Building an antibody interface against a Flavobacteriaceae glyoxalase

A lysine on one of this glyoxalase's strands offers two things at once: a hydrocarbon stem to pack against and a charged tip to pair with. Hydrophobic strand residues lie nearby, along with a helix and loop rich in charges. Our binder for this site is an antibody Fv. All structures here are modeled, so every binding effect is a prediction rather than a measurement.

Target sequence: MEENKPTFKSIRTFIGSGNFKISQAFYKDMGFEERIISEKMSLFIKGDISFYLQDYYLKEWLENTMVLLEVESAANFYQHLQELELDRKYENVKVIPVQQNDWGNECMLIDPSGVLWHFAEFK

Starting design: VH: QVQLVQSGSELKKPGASVKVSCKASEYNKKIVTINWVKQAPGQGFEWMGWINTKIGYPTYAQGFTGRFVFSLDTSVSTAYLQISSLKAEDTATYYCANDIFNISRYWGQGTTVTVSS VL: DVVMTQTPPSLPVNPGEPASISCRSSQSLLSRFGVNYPHWYLQKPGQSPQLLIYKNSERISGVPDRFSGSGSGTDFTLKISWVEAEDVGVYFCSQSIKEPETFGGGTKLEIK

A model of the two together, with the target as the first chain:
């Protein structure tokens, strides 16, 4: 008889912000639903994916924070990001075109605070 | 406000290389994006692409994907444009500009590269 | 690529008179957030370009209010309600709604 093993339900990262209200608006425009935790923290949810946004700025932390979101198609997700036009609404946001790599394809986004998002399609 | 100071103008022969520098007068803690823009004599502007401090690798406009290399040295707040295998049509003034809201807001003074035999 | 067609190429003007420069884009410059993305630059003789107006109507600090931008979609106008000697130079429109960023051909403003 197999022993009960602990199961994992989710994993969530915490990311900071240079301006909490700007980052809240950005992630809502990106398609996440916001659940407010406090004046200095929100949970952002889309399907099974979630993360916390904090009203906390440390340059070295934000500049070294990266998140990878696995997507079905990097090219399609890049087109989606272009249609959202977030780099036309928010200062410091950049959308990086698809890069082809040995392991697969990715596009990227830099959020308003310098957090790097990889949108990766693995082979 | 960012002030951008470019290296001096250069006279080159076809086939040579040139490296133009663009130094920020003040490093700030924000992510810095630099656009490169070409202005041929008596002509308008061609946007060549951009590079920023977070990504560290460049994005080039079509037509500038070969002989043109953007790079950064963040330790000295300096961006570089290198052009190899210079041709007569590379004769132009090259500008760096600080990108804010996807707008070239603050421009360097320009570096004129003249390619003649 | 978005083509920016700028007219006129040359604009001689008496001091104190108005001036108007037109820029037409091959694609709409209107973002989904209701903001248009034409920009206007002045390049004075021997100088680098200076941004005057961004996002159609937003004046850069220090630009006199006699400069104004208007238009929507594909048709945009820079107006100078009265021209002064210091306004001499070449004016360029540009767009940044889509990469590559593109520029109009320029309008040389001259005092008659």
């Amino acid at each position: 008889m197999e022993e009960n093993k602990p199961t994992f339900k989710s994993i969530r990262t915490f990311i900071g912000s240079g301006n909490f209200k700007i980052s809240q608006a950005f992630y809502k425009d990106m398609g996440f639903e916001e659940r407010i935790i406090s004046e200095k923290m929100s949970l952002f949810i889309k399907g099974d994916i979630s993360f916390y946004l904090q009203d906390y700025y440390l340059k070295e932390w934000l500049e070294n924070t990266m998140v990878l979101l696995e997507v079905e198609s990097a090219a399609n997700f890049y087109q989606h990001l272009q249609e959202l036009e977030l780099d036309r609404k928010y200062e410091n946001v950049k959308v990086i075109p698809v890069q082809q790599n040995d392991w697969g394809n990715e596009c990227m986004l830099i959020d308003p605070s310098g957090v790097l998002w990889h949108f990766a399609e693995f082979k | 406000q960012v002030q951008l100071v470019q290296s001096g103008s250069e006279l080159k022969k076809p086939g040579a290389s040139v490296k133009v520098s663009c130094k920020a007068s003040e490093y700030n803690k924000k992510i810095v994006t630099i656009n490169w823009v070409k202005q041929a004599p008596g002509q308008g502007f061609e946007w060549m692409g951009w590079i920023n401090t977070k990504i560290g690798y460049p994005t080039y406009a079509q037509g500038f994907t070969g002989r043109f290399v953007f790079s950064l040295d963040t330790s000295v707040s300096t961006a570089y444009l290198q052009i190899s295998s210079l041709k007569a049509e590379d004769t132009a003034t090259y500008y760096c500009a600080n990108d804010i809201f996807n707008i070239s807001r603050y421009w360097g003074q320009g570096t004129t590269v003249t390619v003649s035999s | 690529d978005v083509v920016m067609t700028q007219t006129p190429p040359s604009l001689p003007v008496n001091p104190g008179e108005p001036a108007s420069i037109s820029c037409r884009s091959s694609q709409s410059l209107l973002s989904r957030f209701g903001v248009n993305y034409p920009h206007w630059y002045l390049q004075k003789p021997g100088q680098s370009p200076q941004l005057l107006i961004y996002k159609n109507s937003e004046r850069i600090s220090g630009v006199p209010d006699r400069f104004s931008g208007s238009g929507s979609g594909t048709d945009f106008t820079l107006k100078i309600s009265w021209v002064e000697a210091e306004d001499v130079g070449v004016y360029f429109c540009s767009q940044s709604i889509k990469e590559p960023e593109t520029f109009g051909g320029g309008t040389k403003l001259e005092i008659k």

H: and L: mark the antibody's heavy and light chains, each numbered sequentially; residues without a prefix belong to the target. That lysine is K94. Initially, H:T33 and H:W50 rest against it, and H:D99 forms a salt bridge with it. Each mutant is built on, and compared with, the working design, the best so far.

1. What does H:K30S/H:T33D/L:F33R do in the CDR1 loops? Prediction: it is a poorer predicted binder, and we keep the starting design. H:T33 lay against K94 and L:F33 against E85 and K89, while H:K30 had no lasting contact. The mutant has no reliable modeled position, so its contacts cannot be read. Aspartate may be a poor partner for the lysine's stem.

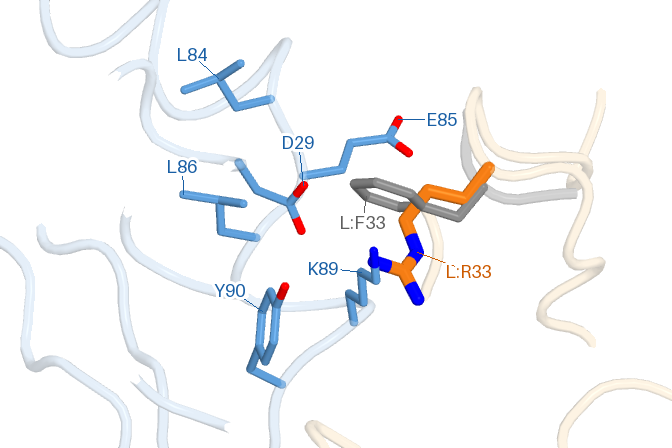
L:F33R, overlaid on the earlier pose near E85 and K89, with the old side chain gray, the new one orange and target residues blue. Dashes in these pictures mark polar contacts in a single prediction; only those that persist from model to model count as bonds in the text.

2. What about H:V32L/H:F101R/L:F33R? Prediction: the modelled interaction is about as strong as before, so nothing is kept. In CDR-H3, H:F101 touched Y90 and E91; arginine adds R88 and K89 and forms a salt bridge with E91. L:R33 still touches E85 but brings positive charge near K89, and position H:32 stays out of contact. Gains and costs may cancel.

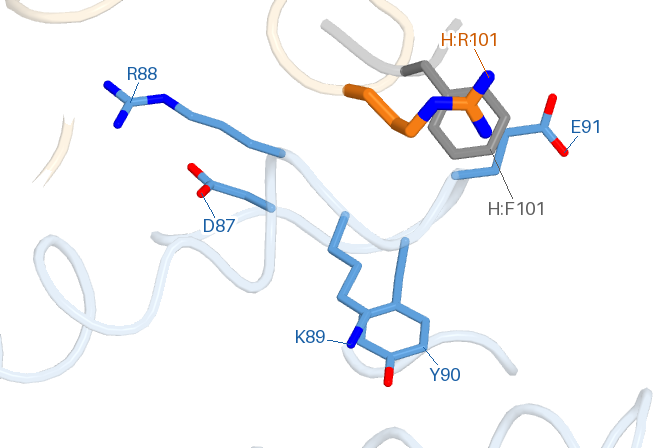
H:F101R beside the target stretch from D87 to E91.

3. How does H:K54H/H:N102K fare? Prediction: it is expected to be a weaker binder and is dropped. In CDR-H2, H:K54 hydrogen-bonded to the backbones of E63 and G114 while lying against I110 and L116. H:N102 bonded to K94 and the D87 backbone. The mutant's placement is uncertain, but histidine plausibly lacks the reach that lysine's backbone bonds require.

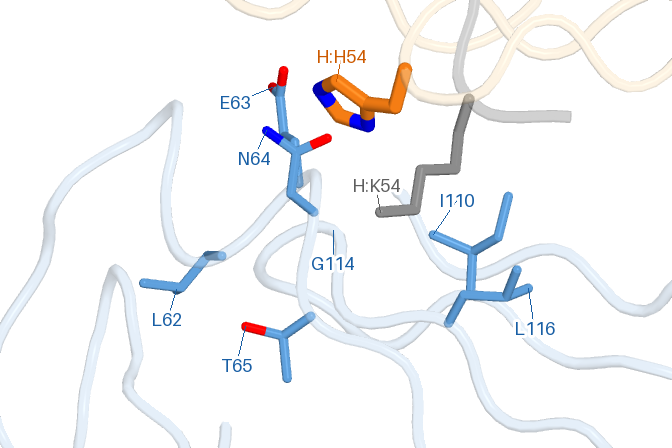
H:K54H with E63, I110, G114 and L116.

4. What happens with H:K29S/H:N102A/L:F33R? Prediction: predicted affinity rises, and this becomes the working design. In CDR-H1, H:K29 only grazed K59 and E63; serine settles against K59, perhaps helped by the removal of a like charge. H:A102 keeps contact with R88 but gives up asparagine's hydrogen bonds. L:R33 again lies against E85, and L:S31 gains a hydrogen bond to that glutamate. No single change can claim the credit.

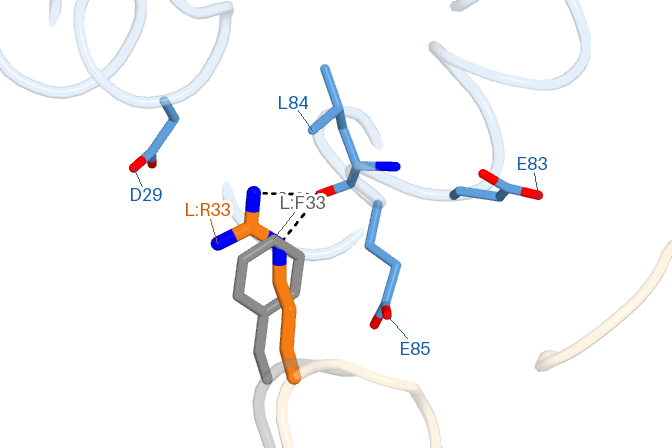
L:F33R near E83, L84 and E85, with the old binder overlaid on the new pose.

5. Where does H:S29N/L:Y37A/L:K98E lead? Prediction: it is computed to be strongly unfavorable and is discarded. H:S29 touched K59, and L:K98 only brushed R88. L:Y37, in CDR-L1, hydrogen-bonded to E85 and lay against both E85 and R88. Alanine has neither ring nor hydroxyl, making it the likeliest culprit, though there is no dependable structure to check.

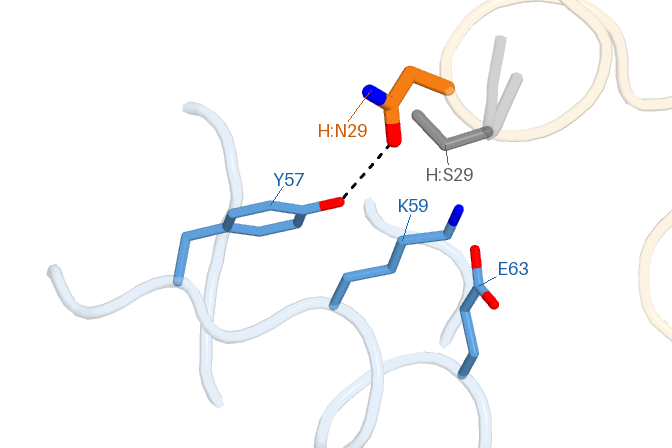
H:S29N near the target's Y57, K59 and E63.

6. What comes of H:Y57L/H:D99E/L:R32K? Prediction: this is a better predicted binder, and all three changes carry forward. H:Y57, in CDR-H2, covered I96, Q99 and M108; leucine touches only Q99. H:E99 preserves the salt bridge to K94, and L:K32 the one to E83. Elsewhere, H:V32 gains N92 and I110, while H:I55 loses I96 and L116. These mixed shifts do not clearly explain the gain.

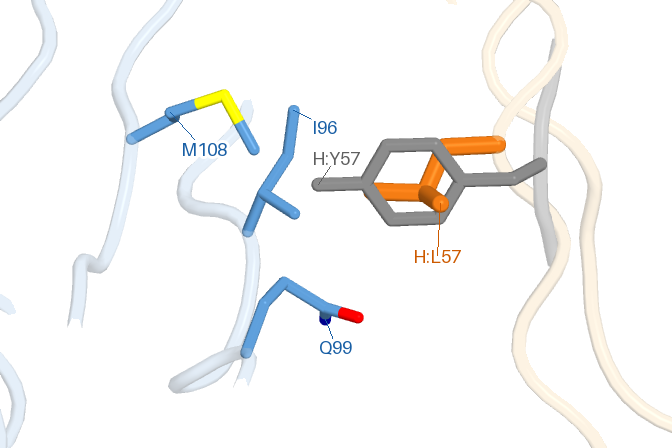
H:Y57L beside I96, Q99 and M108.

7. How about H:T33Q/H:L57V/L:S96D? Prediction: predicted affinity falls sharply, so the working design stands. H:T33 rested on K94, H:L57 reached Q99, and the backbone of L:S96, in CDR-L3, bonded to R88. The mutant cannot be placed with confidence. Glutamine might crowd K94, valine might fall short of Q99, or aspartate might pay to shed its water.

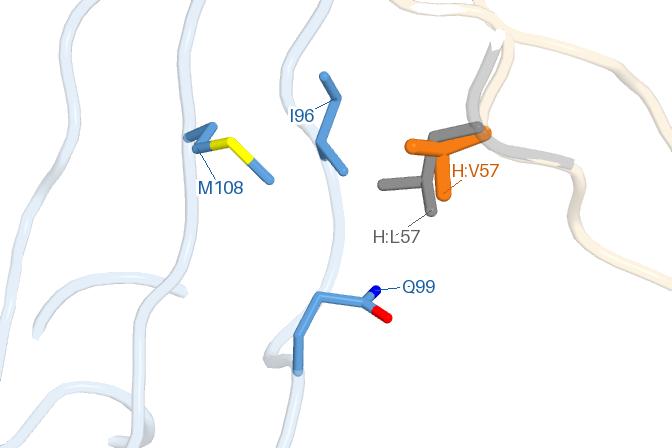
H:L57V, overlaid on the earlier pose near I96, Q99 and M108.

8. What do the aspartates of H:T33D/H:F101D/H:A102D bring? Prediction: the modelled interaction gets much weaker, and none is kept. The original residues packed against K94 and the stretch from R88 to E91; the mutant finds no trustworthy pose. Acids might seem suited to R88 and K94, but D87 and E91 lie close too, and aspartate cannot replace a ring's surface.

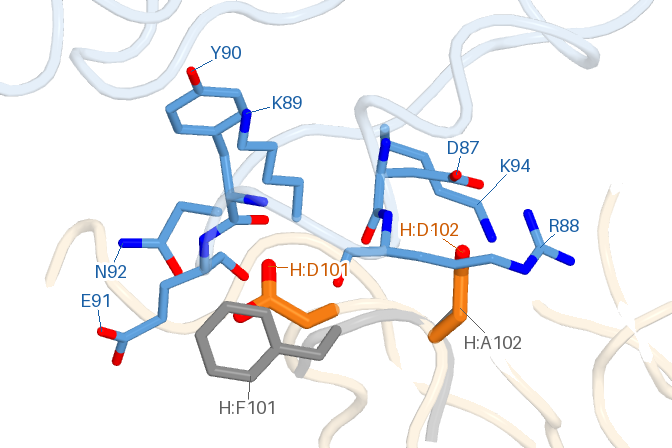
H:F101D/H:A102D, overlaid on the earlier pose near D87, R88, E91 and K94.

9. What follows from H:N52V/L:S96R? Prediction: it is expected to be a much stronger binder and becomes the working design. H:N52, in CDR-H2, skimmed I96 and I110; valine packs against K94 and I96, a sensible match for a greasy surface. L:R96 keeps the backbone bond to R88, although its charge sits near K94. H:F101 also gains a backbone bond with E91. Valine offers the simpler explanation, but neither change is tested alone.

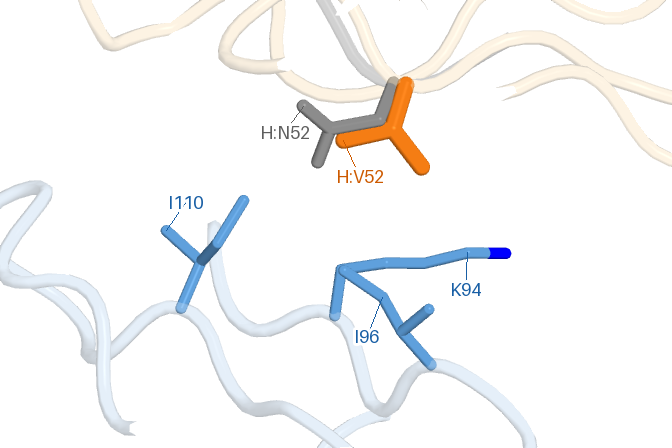
H:N52V with K94, I96 and I110.

10. What is the effect of H:Y27F/L:R96H? Prediction: predicted affinity holds level, and the working design stays. Position H:27, in CDR-H1, loses a faint contact with K59. L:H96 retains the backbone bond to R88, adds hydrogen bonding and packing there, and removes the like charge near K94. However, H:A102 loses touch with R88. Arginine does not appear essential at L:96.

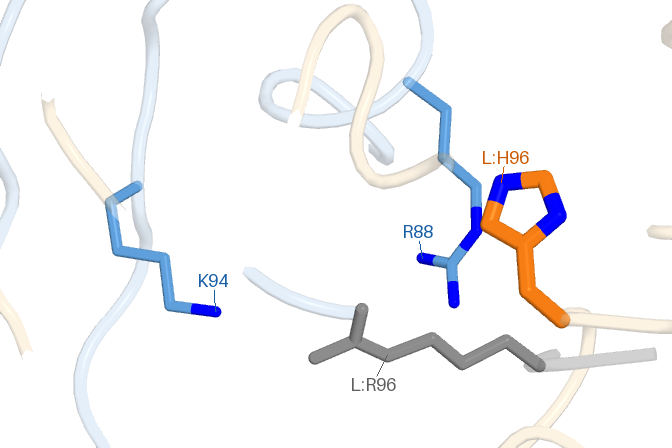
L:R96H with R88 and K94.

11. How does H:S29R/H:K30L/H:F101Y compare? Prediction: it is a comparable predicted binder and is not adopted. Where serine barely met E63 and N92, H:R29 reaches the target's Y57 and S113 and bonds to E63 through its own backbone. Position H:30 still just grazes N92. H:Y101 keeps phenylalanine's contacts except R88. New contacts need not bring a net gain.

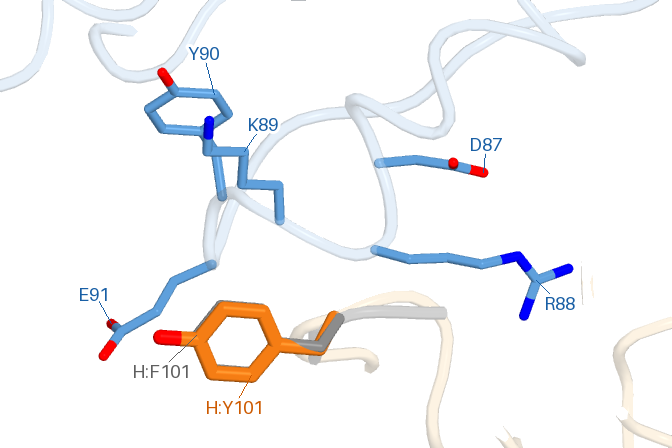
H:F101Y alongside R88, K89, Y90 and E91.

12. What does H:F101N/H:A102K do in CDR-H3? Prediction: it is computed to be roughly neutral, so we leave it behind. H:N101 trades part of the ring's packing for hydrogen bonds to the D87 and Y90 backbones. H:K102 replaces alanine's backbone bond to D87 with a salt bridge, but sits near positive R88. Its tolerance here casts more suspicion on H:K54H in mutant 3, although the backgrounds differ.

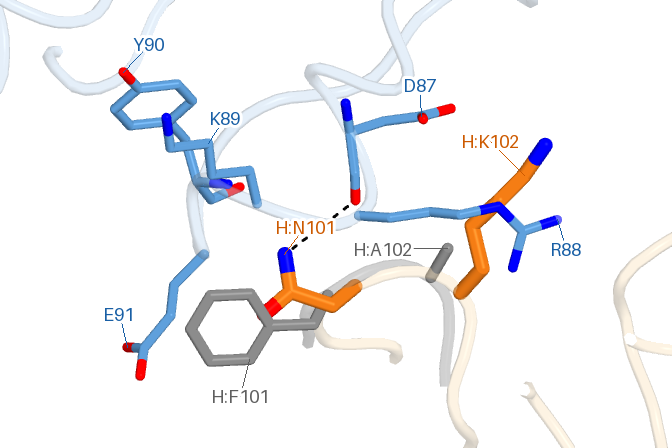
H:F101N/H:A102K beside D87, R88, Y90 and E91.

13. And H:K30T/H:T33V/H:F101W? Prediction: the modelled interaction gets stronger, giving a new working design. Position H:30 remains barely in touch with N92. H:V33 rests on K94 as threonine did, with a methyl replacing the hydroxyl, which may suit the lysine's stem. H:W101 keeps R88 and E91 but loses K89, Y90 and the backbone bond to E91. L:Y54 and L:I97 gain hydrogen bonds with R88, while H:V52 leaves K94. The benefit belongs to the changes as a set.

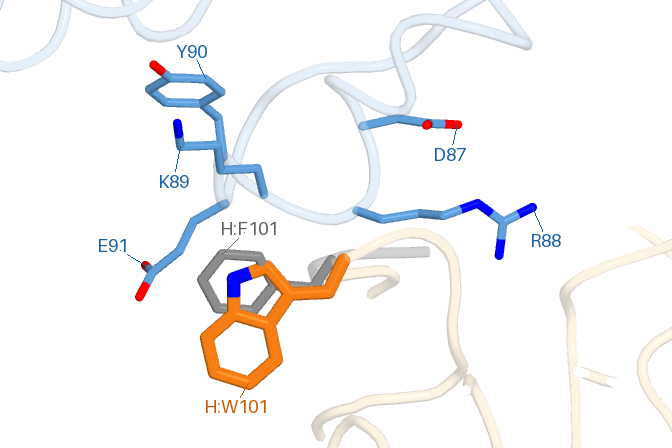
H:F101W next to the stretch from D87 to E91.

14. What results from H:N28Y/L:E99S? Prediction: the mutant is a poorer predicted binder and is set aside. H:N28, in CDR-H1, only brushed E63, as L:E99, in CDR-L3, did K94. Neither replacement holds a contact, and L:I97 loses its backbone bond to R88. Removing an acid near K94 could matter even without a salt bridge.

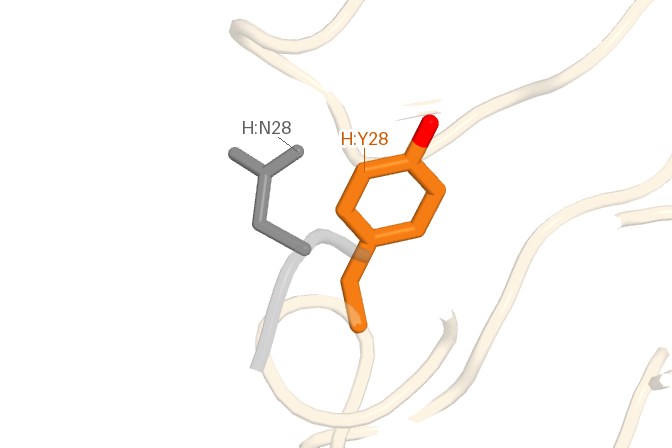
H:N28Y, with the old binder overlaid on the new pose and no target residue close enough to draw.

Mutant 13 is the best design overall, combining the changes from mutants 4, 6, 9 and 13. It is a far better predicted binder than the start, with a confidently modeled interface.

Final design: VH: QVQLVQSGSELKKPGASVKVSCKASEYNSTIVVINWVKQAPGQGFEWMGWIVTKIGLPTYAQGFTGRFVFSLDTSVSTAYLQISSLKAEDTATYYCANEIWAISRYWGQGTTVTVSS VL: DVVMTQTPPSLPVNPGEPASISCRSSQSLLSKRGVNYPHWYLQKPGQSPQLLIYKNSERISGVPDRFSGSGSGTDFTLKISWVEAEDVGVYFCSQRIKEPETFGGGTKLEIK

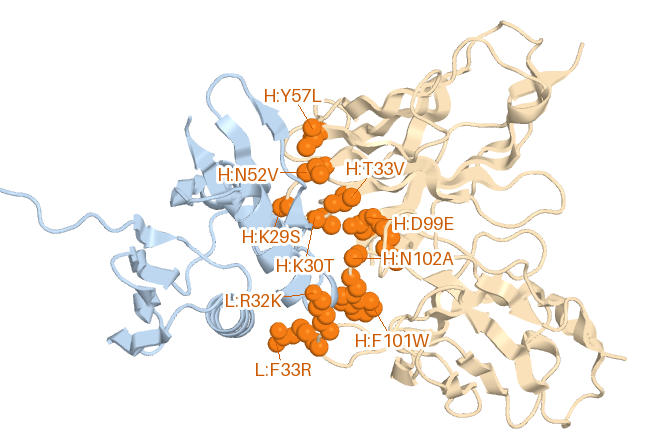
The final complex, with the target pale blue, the binder pale orange and side chains that differ from the start as orange spheres.

What does this target want? Most changes are tested in groups, so these preferences are inferences. Around K94, the predictions favor an acid at H:99, tryptophan at H:50 and a small branched residue at H:33. On the neighboring strands, they favor valine at H:52 against I96 and lysine at H:54 reaching the E63 and G114 backbones.

R88 is the other hub, held by L:Y37, L:Y54 and the backbones of L:96 and L:97. Beside it, the best design uses tryptophan at H:101 and alanine at H:102, though both positions tolerate some polar residues. A positive side chain at L:32 pairs with E83.

The predictions argue against aspartate or glutamine at H:33, paired aspartates at H:101 and H:102, and aspartate at L:96. They also discourage giving up H:K54, L:Y37 or L:E99.